An aspartate on a surface loop of the bacterial protein ThiS sits at the centre of this site, with a phenylalanine on each side of it and side chains from all three CDRs of a nanobody gathered around it. All structures and binding outcomes here are computed predictions, not experimental measurements.

The ThiS target sequence: MKILLNGVEKSFDFDSITIKDLTTLISIDRETIVAELNGEIVASEEFGNVTIKDGDKLELIRFVGGG

The starting nanobody sequence: EVQLLESGGGLVQAGDSLRLSCAASGRDFYLQSVGWFRQAPGKEREFVAAISGIGGRTYYADSVKGRFTISRDNAKNTVYLQMNSLKPEDTAIYYCAARVSIGPDTIRRVDGYDYWGQGTQVTVSS

A model of the two together, with the target as the first chain:
């Protein structure tokens, strides 16, 4: 699988992965981010239900709270 | 850091079967890809088989297709290599190796792996 992750091309040994498992693989705290998959926003509670496939564009956007 | 330990090697006769195990320590093993490589005396380490963490996608060298089967048991943090119809040319030290699945598409290459076991000897007599 090859995707564009935050503007950088990344290759993986598998054909697809959920956003949830991707965040675990790359050690990101998924409760602090929002994902944009191919232009569509995905909230962290949906990460286990949304699958990334070859050719996808994924943006992981860190949530900056107003405190 | 991942520590890997191979087991199950030994001396067998041509045509026999043998099952190798690669036990891993560390967190998130289920996400890592694991490969088996082998090295015969006087030769370079060569790719045998690999299995991805996610989806369990398998990869085989042409020389072992149809004879060897790679599998994993994530509950036991273990990857297996079932070797059937063994031939004298399968004689080698077998190494398991692990990689994070991010980076170049190098699953068949020695330099694509970050962590290595110490190896287990397989000897197949005629």
């Amino acid at each position: 699988m090859k995707i564009l992750l935050n503007g950088v091309e990344k290759s993986f040994d598998f054909d697809s992965i959920t956003i949830k498992d991707l965040t675990t693989l790359i050690s990101i705290d998924r409760e602090t981010i929002v994902a944009e998959l191919n232009g569509e926003i995905v909230a962290s509670e949906e990460f286990g239900n949304v699958t990334i496939k070859d050719g996808d564009k994924l943006e992981l956007i860190r949530f900056v709270g107003g405190g | 850091e991942v520590q890997l330990l191979e087991s199950g090697g030994g001396l067998v006769q041509a045509g026999d079967s043998l099952r190798l195990s690669c036990a891993a320590s560390g967190r998130d093993f289920y996400l890592q890809s694991v490969g088996w490589f082998r090295q015969a005396p006087g030769k370079e380490r060569e790719f045998v088989a690999a299995i991805s963490g996610i989806g369990g996608r398998t990869y085989y060298a042409d020389s072992v297709k149809g004879r060897f089967t790679i599998s994993r048991d994530n509950a036991k943090n273990t990857v297996y290599l079932q070797m059937n119809s063994l031939k004298p040319e399968d004689t080698a030290i077998y190494y398991c190796a692990a990689r994070v699945s991010i980076g170049p598409d190098t699953i068949r290459r020695v330099d694509g792996y970050d962590y290595w076991g110490q190896g287990t000897q397989v000897t197949v007599s005629s």

Numbering is sequential along each chain, not by an antibody scheme. The aspartate is target Asp13, which hydrogen-bonds to binder Ser33, Tyr59 and Ser101 and forms a salt bridge with binder Arg99. CDR3 runs alongside the target strand carrying Ser11 and Phe12, CDR2 meets the loop residues Phe14, Asp15 and Ile17, and CDR1 reaches a helical patch at Asp21, Thr24 and Leu25. Each trial mutates the parent sequence, meaning the best design so far.

## Trial 1: Ser33 in CDR1

Mutating serine 33 to isoleucine is expected to reduce affinity. The serine packs against target Asp13 and hydrogen-bonds to it, whereas the mutant cannot be placed on the target with confidence. Isoleucine has no hydroxyl to offer, and its bulky hydrocarbon is probably a poor neighbour for a carboxylate. Ser33 stays.

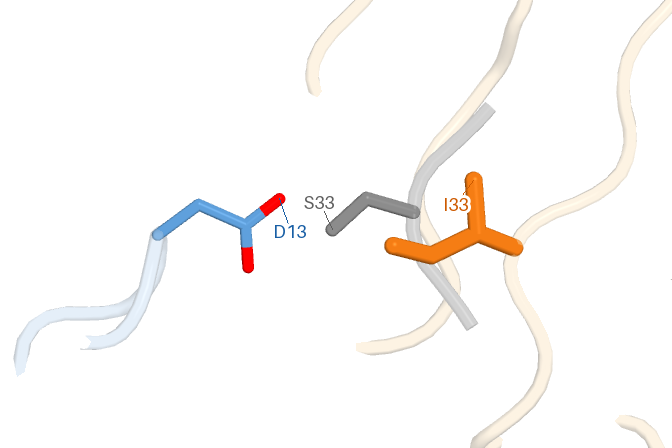
Serine 33 to isoleucine beside target Asp13, with the old side chain gray, the new one orange and the target blue. Here and below, any dashes link polar atoms that lie close in one sampled model; the discussion ignores those that don't recur across predictions.

## Trial 2: Ser101 in CDR3

Serine 101 to proline comes out ahead in the prediction and enters the parent sequence. The serine hydrogen-bonds to target Asp13 and rests against Asp13 and Phe14. Proline keeps that packing, adds target Leu25, and bonds to Asp13 backbone to backbone. Further along the loop, binder Pro104 settles against target Ser11 and Phe12. The ring may hold CDR3 in a shape that suits the target's edge.

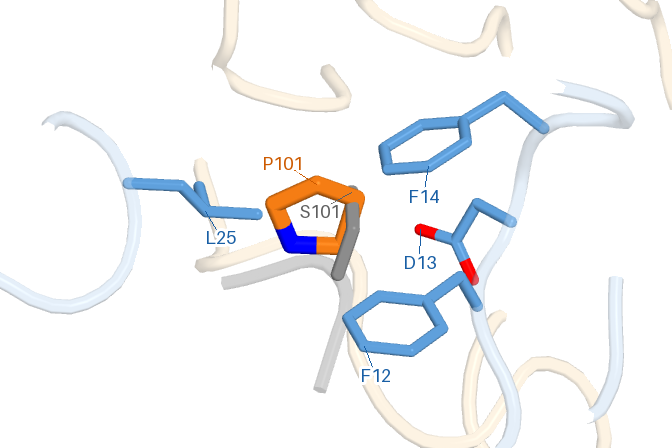
Serine 101 to proline, with target Phe12, Asp13, Phe14 and Leu25.

## Trial 3: Ser33 in CDR1

Changing serine 33 to threonine is expected to leave affinity about the same. Both residues hydrogen-bond to target Asp13, so the hydroxyl seems to be what matters, and the extra methyl is tolerated without benefit. The parent sequence keeps serine.

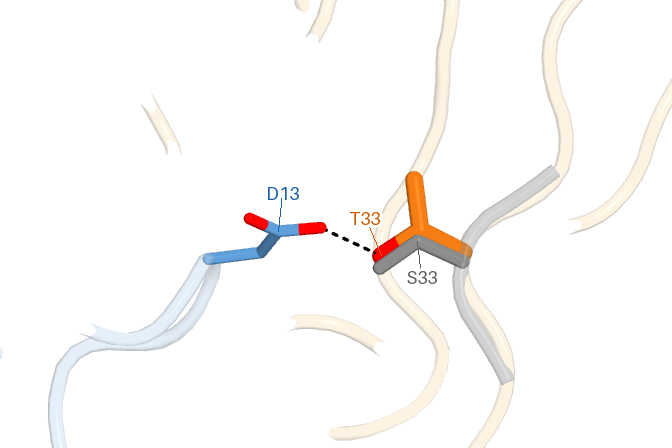
Serine 33 to threonine, next to target Asp13.

## Trial 4: Ile102 in CDR3

With isoleucine 102 to glutamate, the nanobody is expected to be a weaker binder. Glutamate still lies against target Phe12, as isoleucine does, but binder Pro104 loses its hold on target Ser11 and Phe12. A charge is probably costly on this hydrophobic surface, and the mutation is dropped.

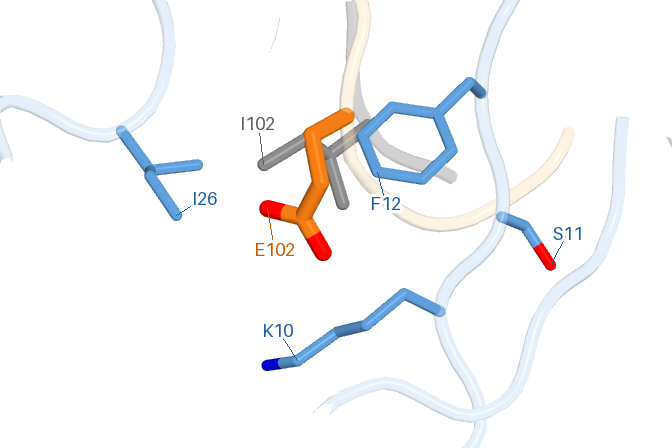
Isoleucine 102 to glutamate, with target Lys10, Ser11, Phe12 and Ile26.

## Trial 5: Pro101 in CDR3

Proline 101 to tyrosine falls far behind in the prediction. Proline fits against target Asp13, Phe14 and Leu25 and makes a backbone hydrogen bond, while the tyrosine variant yields no reliable binding arrangement. A space that accepts serine or proline is probably too tight for a large aromatic ring. Pro101 is retained.

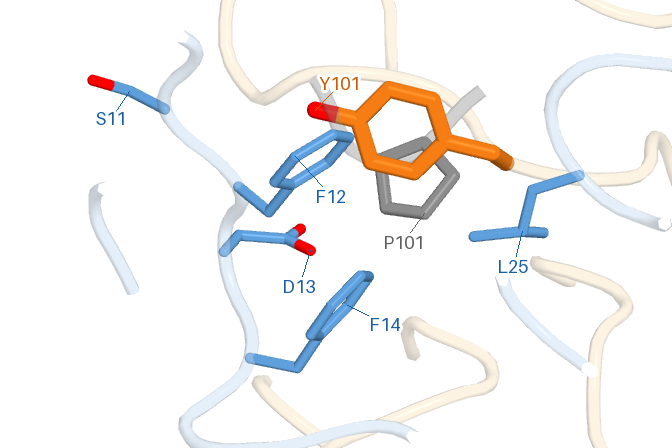
Proline 101 to tyrosine, among target Ser11, Phe12, Asp13, Phe14 and Leu25.

## Trial 6: Gly103 in CDR3

The mutation of glycine 103 to serine is expected to reduce affinity, so glycine remains. Both residues make the same main-chain hydrogen bond with target Ser11, and the contacts do not account for the loss.

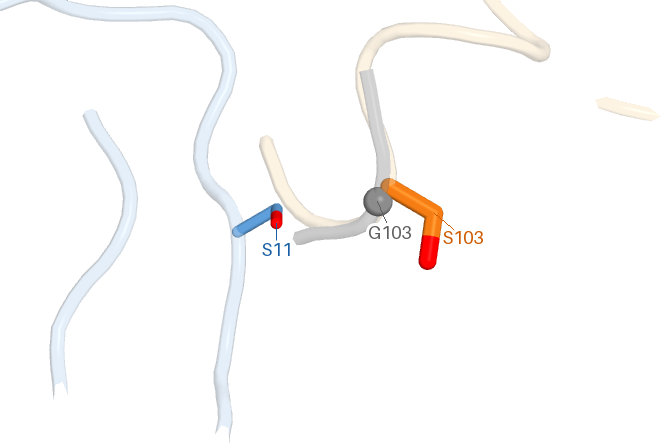
Glycine 103 to serine, beside target Ser11.

## Trial 7: Leu31 in CDR1

Leucine 31 to isoleucine comes out behind in the prediction and is set aside. Leucine spans target Asp21, Thr24 and Leu25, but isoleucine touches only the last two. The isomers are equal in size, so the likely cause is shape: branching nearer the backbone leaves less bulk at the far end to cover the helical patch.

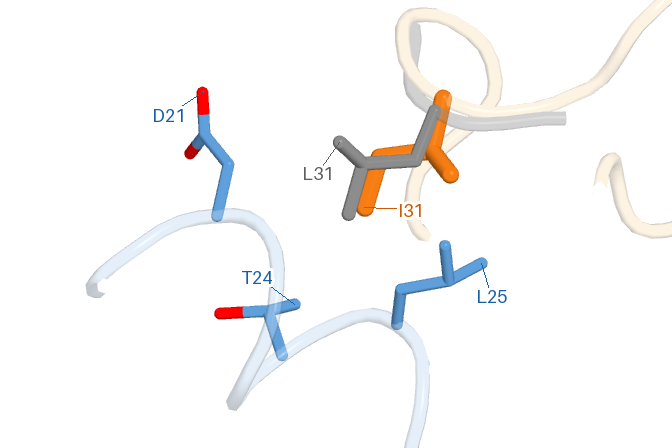
Leucine 31 to isoleucine, facing target Asp21, Thr24 and Leu25.

## Trial 8: Ser33 in CDR1

Serine 33 to aspartate is expected to give a much weaker binder. The serine's hydrogen bond to target Asp13 gives way to a complex that cannot be modelled confidently. The probable reason is that a hydrogen-bond donor has been replaced by a negative charge directly facing another. Serine stays in place.

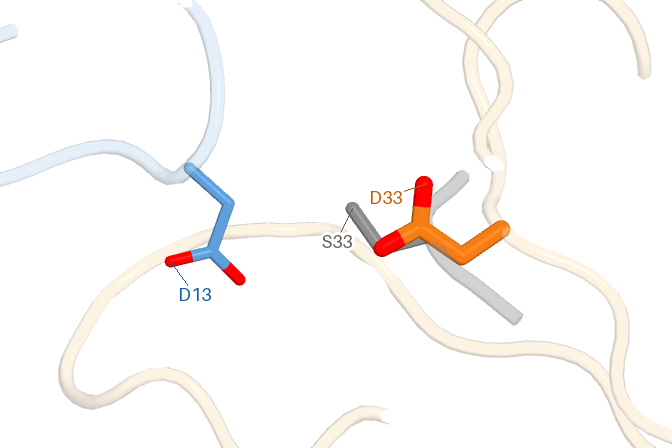
Serine 33 to aspartate, opposite target Asp13.

## Trial 9: Ile102 in CDR3

Mutating isoleucine 102 to leucine is expected to reduce affinity sharply, and the parent sequence is unchanged. Isoleucine packs against target Phe12, whereas the leucine variant has no dependable placement. So large an effect from an isomer is not explained by the contacts, though it suggests that hydrophobicity alone is not enough here.

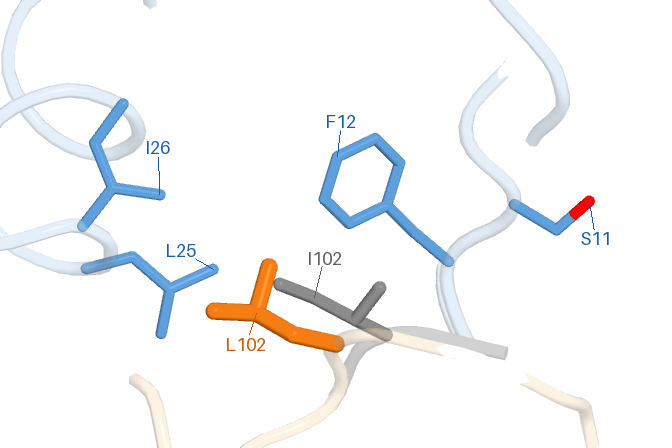
Isoleucine 102 to leucine, with target Ser11, Phe12, Leu25 and Ile26.

## Trial 10: Leu31 in CDR1

Leucine 31 to tyrosine is expected to enhance affinity and is carried forward. Tyrosine preserves the packing on target Asp21, Thr24 and Leu25 and adds a hydrogen bond to Asp21, although neighbouring binder Tyr30 loses its contact with that residue. The patch is partly nonpolar and partly acidic, which plausibly suits a ring tipped with a hydroxyl.

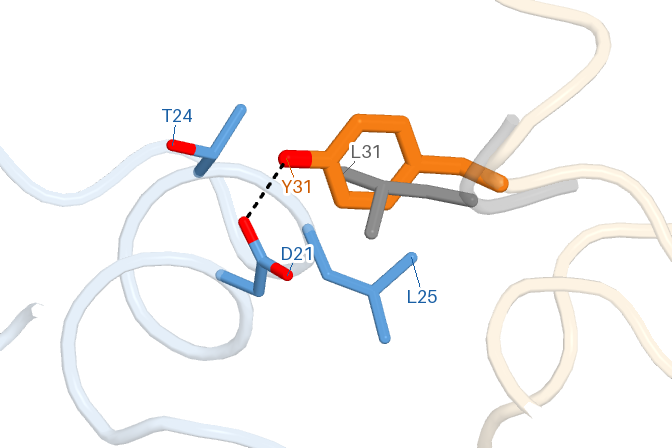
Leucine 31 to tyrosine, against target Asp21, Thr24 and Leu25.

## Trial 11: Ser33, Ser52 and Tyr59 in CDR1 and CDR2

Together, serine 33 to glycine, serine 52 to arginine and tyrosine 59 to lysine come out far behind in the prediction. In the parent sequence, Ser33 hydrogen-bonds to target Asp13, Ser52 packs against Asp13 and Phe14, and Tyr59 bonds to the Asp13 backbone. The triple mutant finds no convincing position on the target. Positive charges might seem attractive near an aspartate, but this combination removes two hydrogen-bonding hydroxyls and may crowd the site. The loss cannot be assigned to any one mutation, and none is kept.

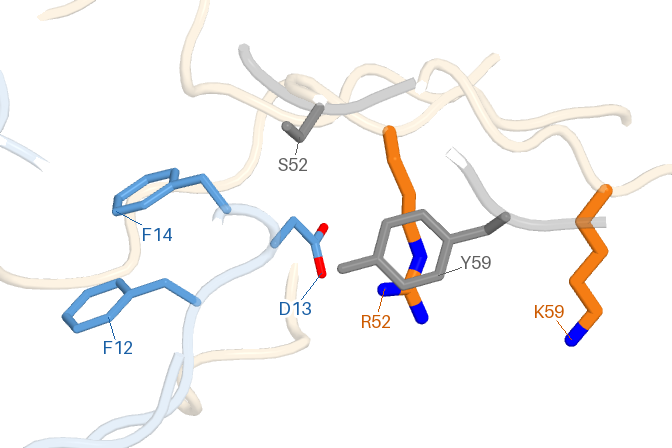
Serine 52 to arginine and tyrosine 59 to lysine, with target Phe12, Asp13 and Phe14.

## Trial 12: Ile102 in CDR3

Isoleucine 102 to methionine is expected to make a stronger binder, and it joins the parent sequence. Isoleucine at this stage touches target Phe12 and Leu25, while methionine touches Phe12 and Ile26. Its flexible, unbranched chain may settle into this hydrophobic patch in a way that leucine cannot, without the charge that glutamate brings.

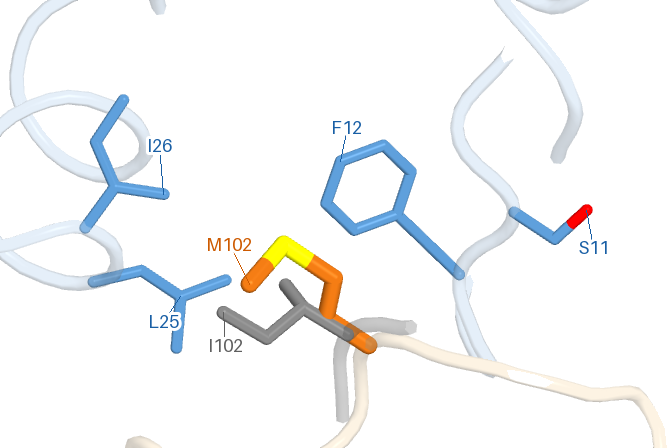
Isoleucine 102 to methionine, with target Ser11, Phe12, Leu25 and Ile26.

## Trial 13: Gly103, Pro104 and Ile107 in CDR3

Glycine 103 to aspartate, proline 104 to phenylalanine and isoleucine 107 to leucine jointly come out ahead in the prediction, and all three are adopted. Asp103 keeps the main-chain bond to target Ser11, and Leu107 packs on target Asp13 as isoleucine did. Pro104 by now has no consistent contact with the target, but Phe104 lies across Ser11, Phe12 and Asp13 and hydrogen-bonds to Ser11 through its backbone. Replacing proline frees a backbone NH and supplies a broad packing surface, which could explain the gain, although no variant separates the three mutations.

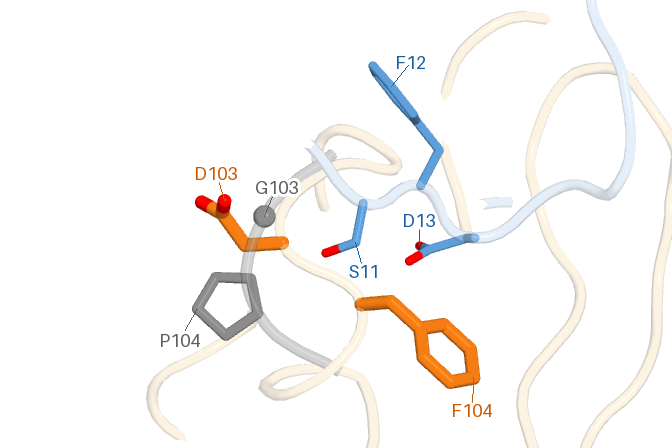
Proline 104 to phenylalanine and glycine 103 to aspartate, along target Ser11, Phe12 and Asp13.

## Trial 14: Gly55 in CDR2

Changing glycine 55 to tyrosine is expected to reduce affinity. Glycine only grazes target Phe14, while tyrosine packs against target Ser16 and Ile17, so added contact does not guarantee a predicted gain. The loop may need a backbone conformation that glycine adopts more easily, and Gly55 is kept.

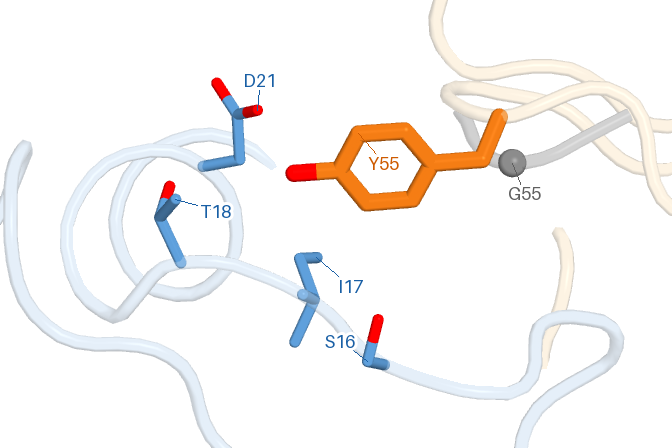
Glycine 55 to tyrosine, near target Ser16, Ile17, Thr18 and Asp21.

## Trial 15: Tyr31 in CDR1

A nanobody carrying tyrosine 31 to isoleucine is expected to be a weaker binder. Isoleucine still touches target Thr24 and Leu25 but gives up both the packing and the hydrogen bond with Asp21. As in trial 7, the setback coincides with losing that aspartate, and tyrosine stays.

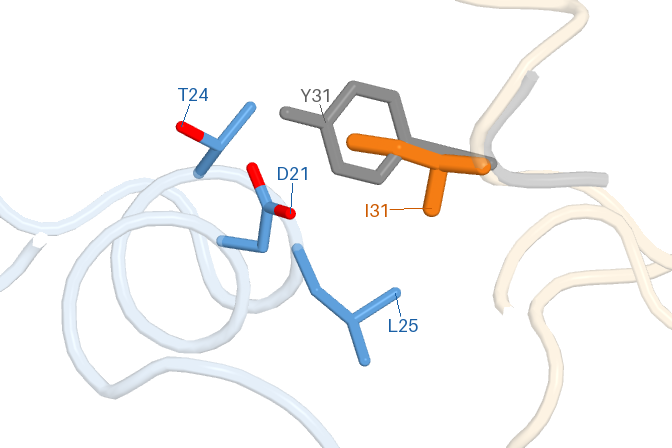
Tyrosine 31 to isoleucine, facing target Asp21, Thr24 and Leu25.

## Trial 16: Gly53 in CDR2

Glycine 53 to serine comes out behind in the prediction and is not adopted. Either residue merely brushes target Phe14, so the contacts offer no reason for the difference.

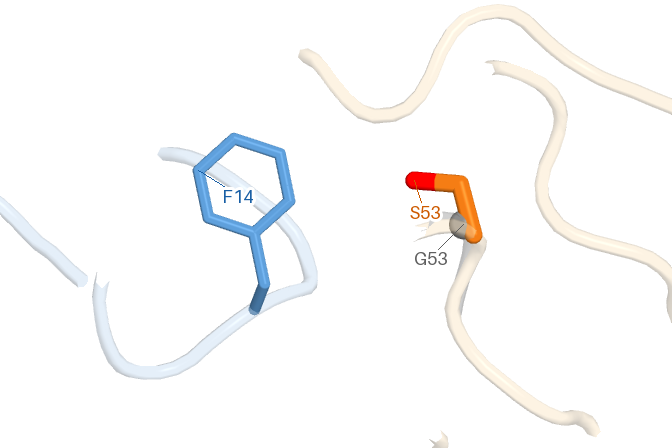
Glycine 53 to serine, near target Phe14.

## Trial 17: Gly53 in CDR2

For glycine 53 to alanine, expected affinity is essentially unchanged. Alanine has the same marginal contact with target Phe14. Since a methyl is tolerated, the trouble with serine may lie in its hydroxyl rather than in the loss of glycine. The parent sequence keeps Gly53.

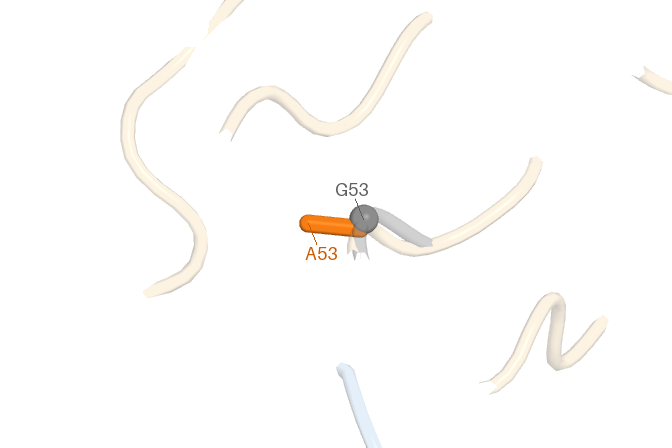
Glycine 53 to alanine, with no target residue close enough to be drawn.

## The resulting design and its target

The best design is the one from trial 13, which carries Tyr31, Pro101, Met102, Asp103, Phe104 and Leu107. It comes out far ahead of the starting nanobody in the prediction, and its interface is modelled with moderate confidence.

The final sequence: EVQLLESGGGLVQAGDSLRLSCAASGRDFYYQSVGWFRQAPGKEREFVAAISGIGGRTYYADSVKGRFTISRDNAKNTVYLQMNSLKPEDTAIYYCAARVPMDFDTLRRVDGYDYWGQGTQVTVSS

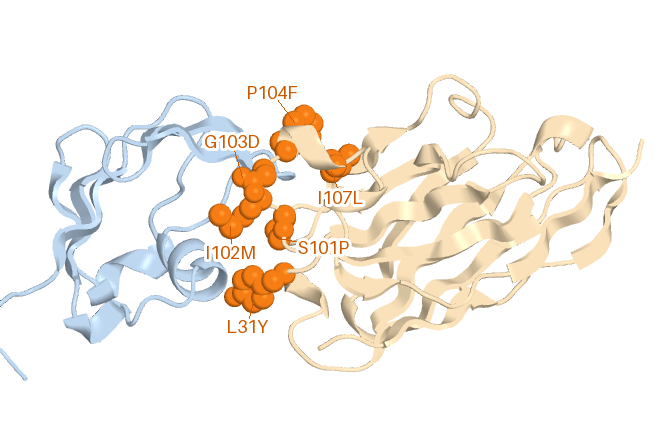
The whole final complex, with the target pale blue, the binder pale orange and the side chains that differ from the start as orange spheres.

The predictions favor a binder that surrounds target Asp13 with well-placed polar partners: a small hydroxyl side chain at position 33, a salt bridge from Arg99, and a bond from Tyr59 to the aspartate's backbone. In CDR2, Ser52 and Ile54 pack on target Phe14, Ile54 also reaches Ile17, and Arg57 pairs with Asp15. Of these residues, only Ser33 is tested on its own.

Along the target strand, they favor a CDR3 that combines backbone hydrogen bonds with nonpolar packing. Compact proline suits position 101, and flexible methionine suits 102, where it covers target Phe12, Leu25 and Ile26 in the final model. Asp103, Phe104 and Leu107 are supported only as a set. On the helical patch, the preference is for tyrosine at 31, which can both pack and hydrogen-bond to target Asp21.

The predictions argue against an acidic or bulky hydrophobic residue at 33, a large ring at 101, glutamate or leucine at 102, and isoleucine at 31. They also disfavor the combined replacement of Ser33, Ser52 and Tyr59, serine at 53 or 103, and tyrosine at 55.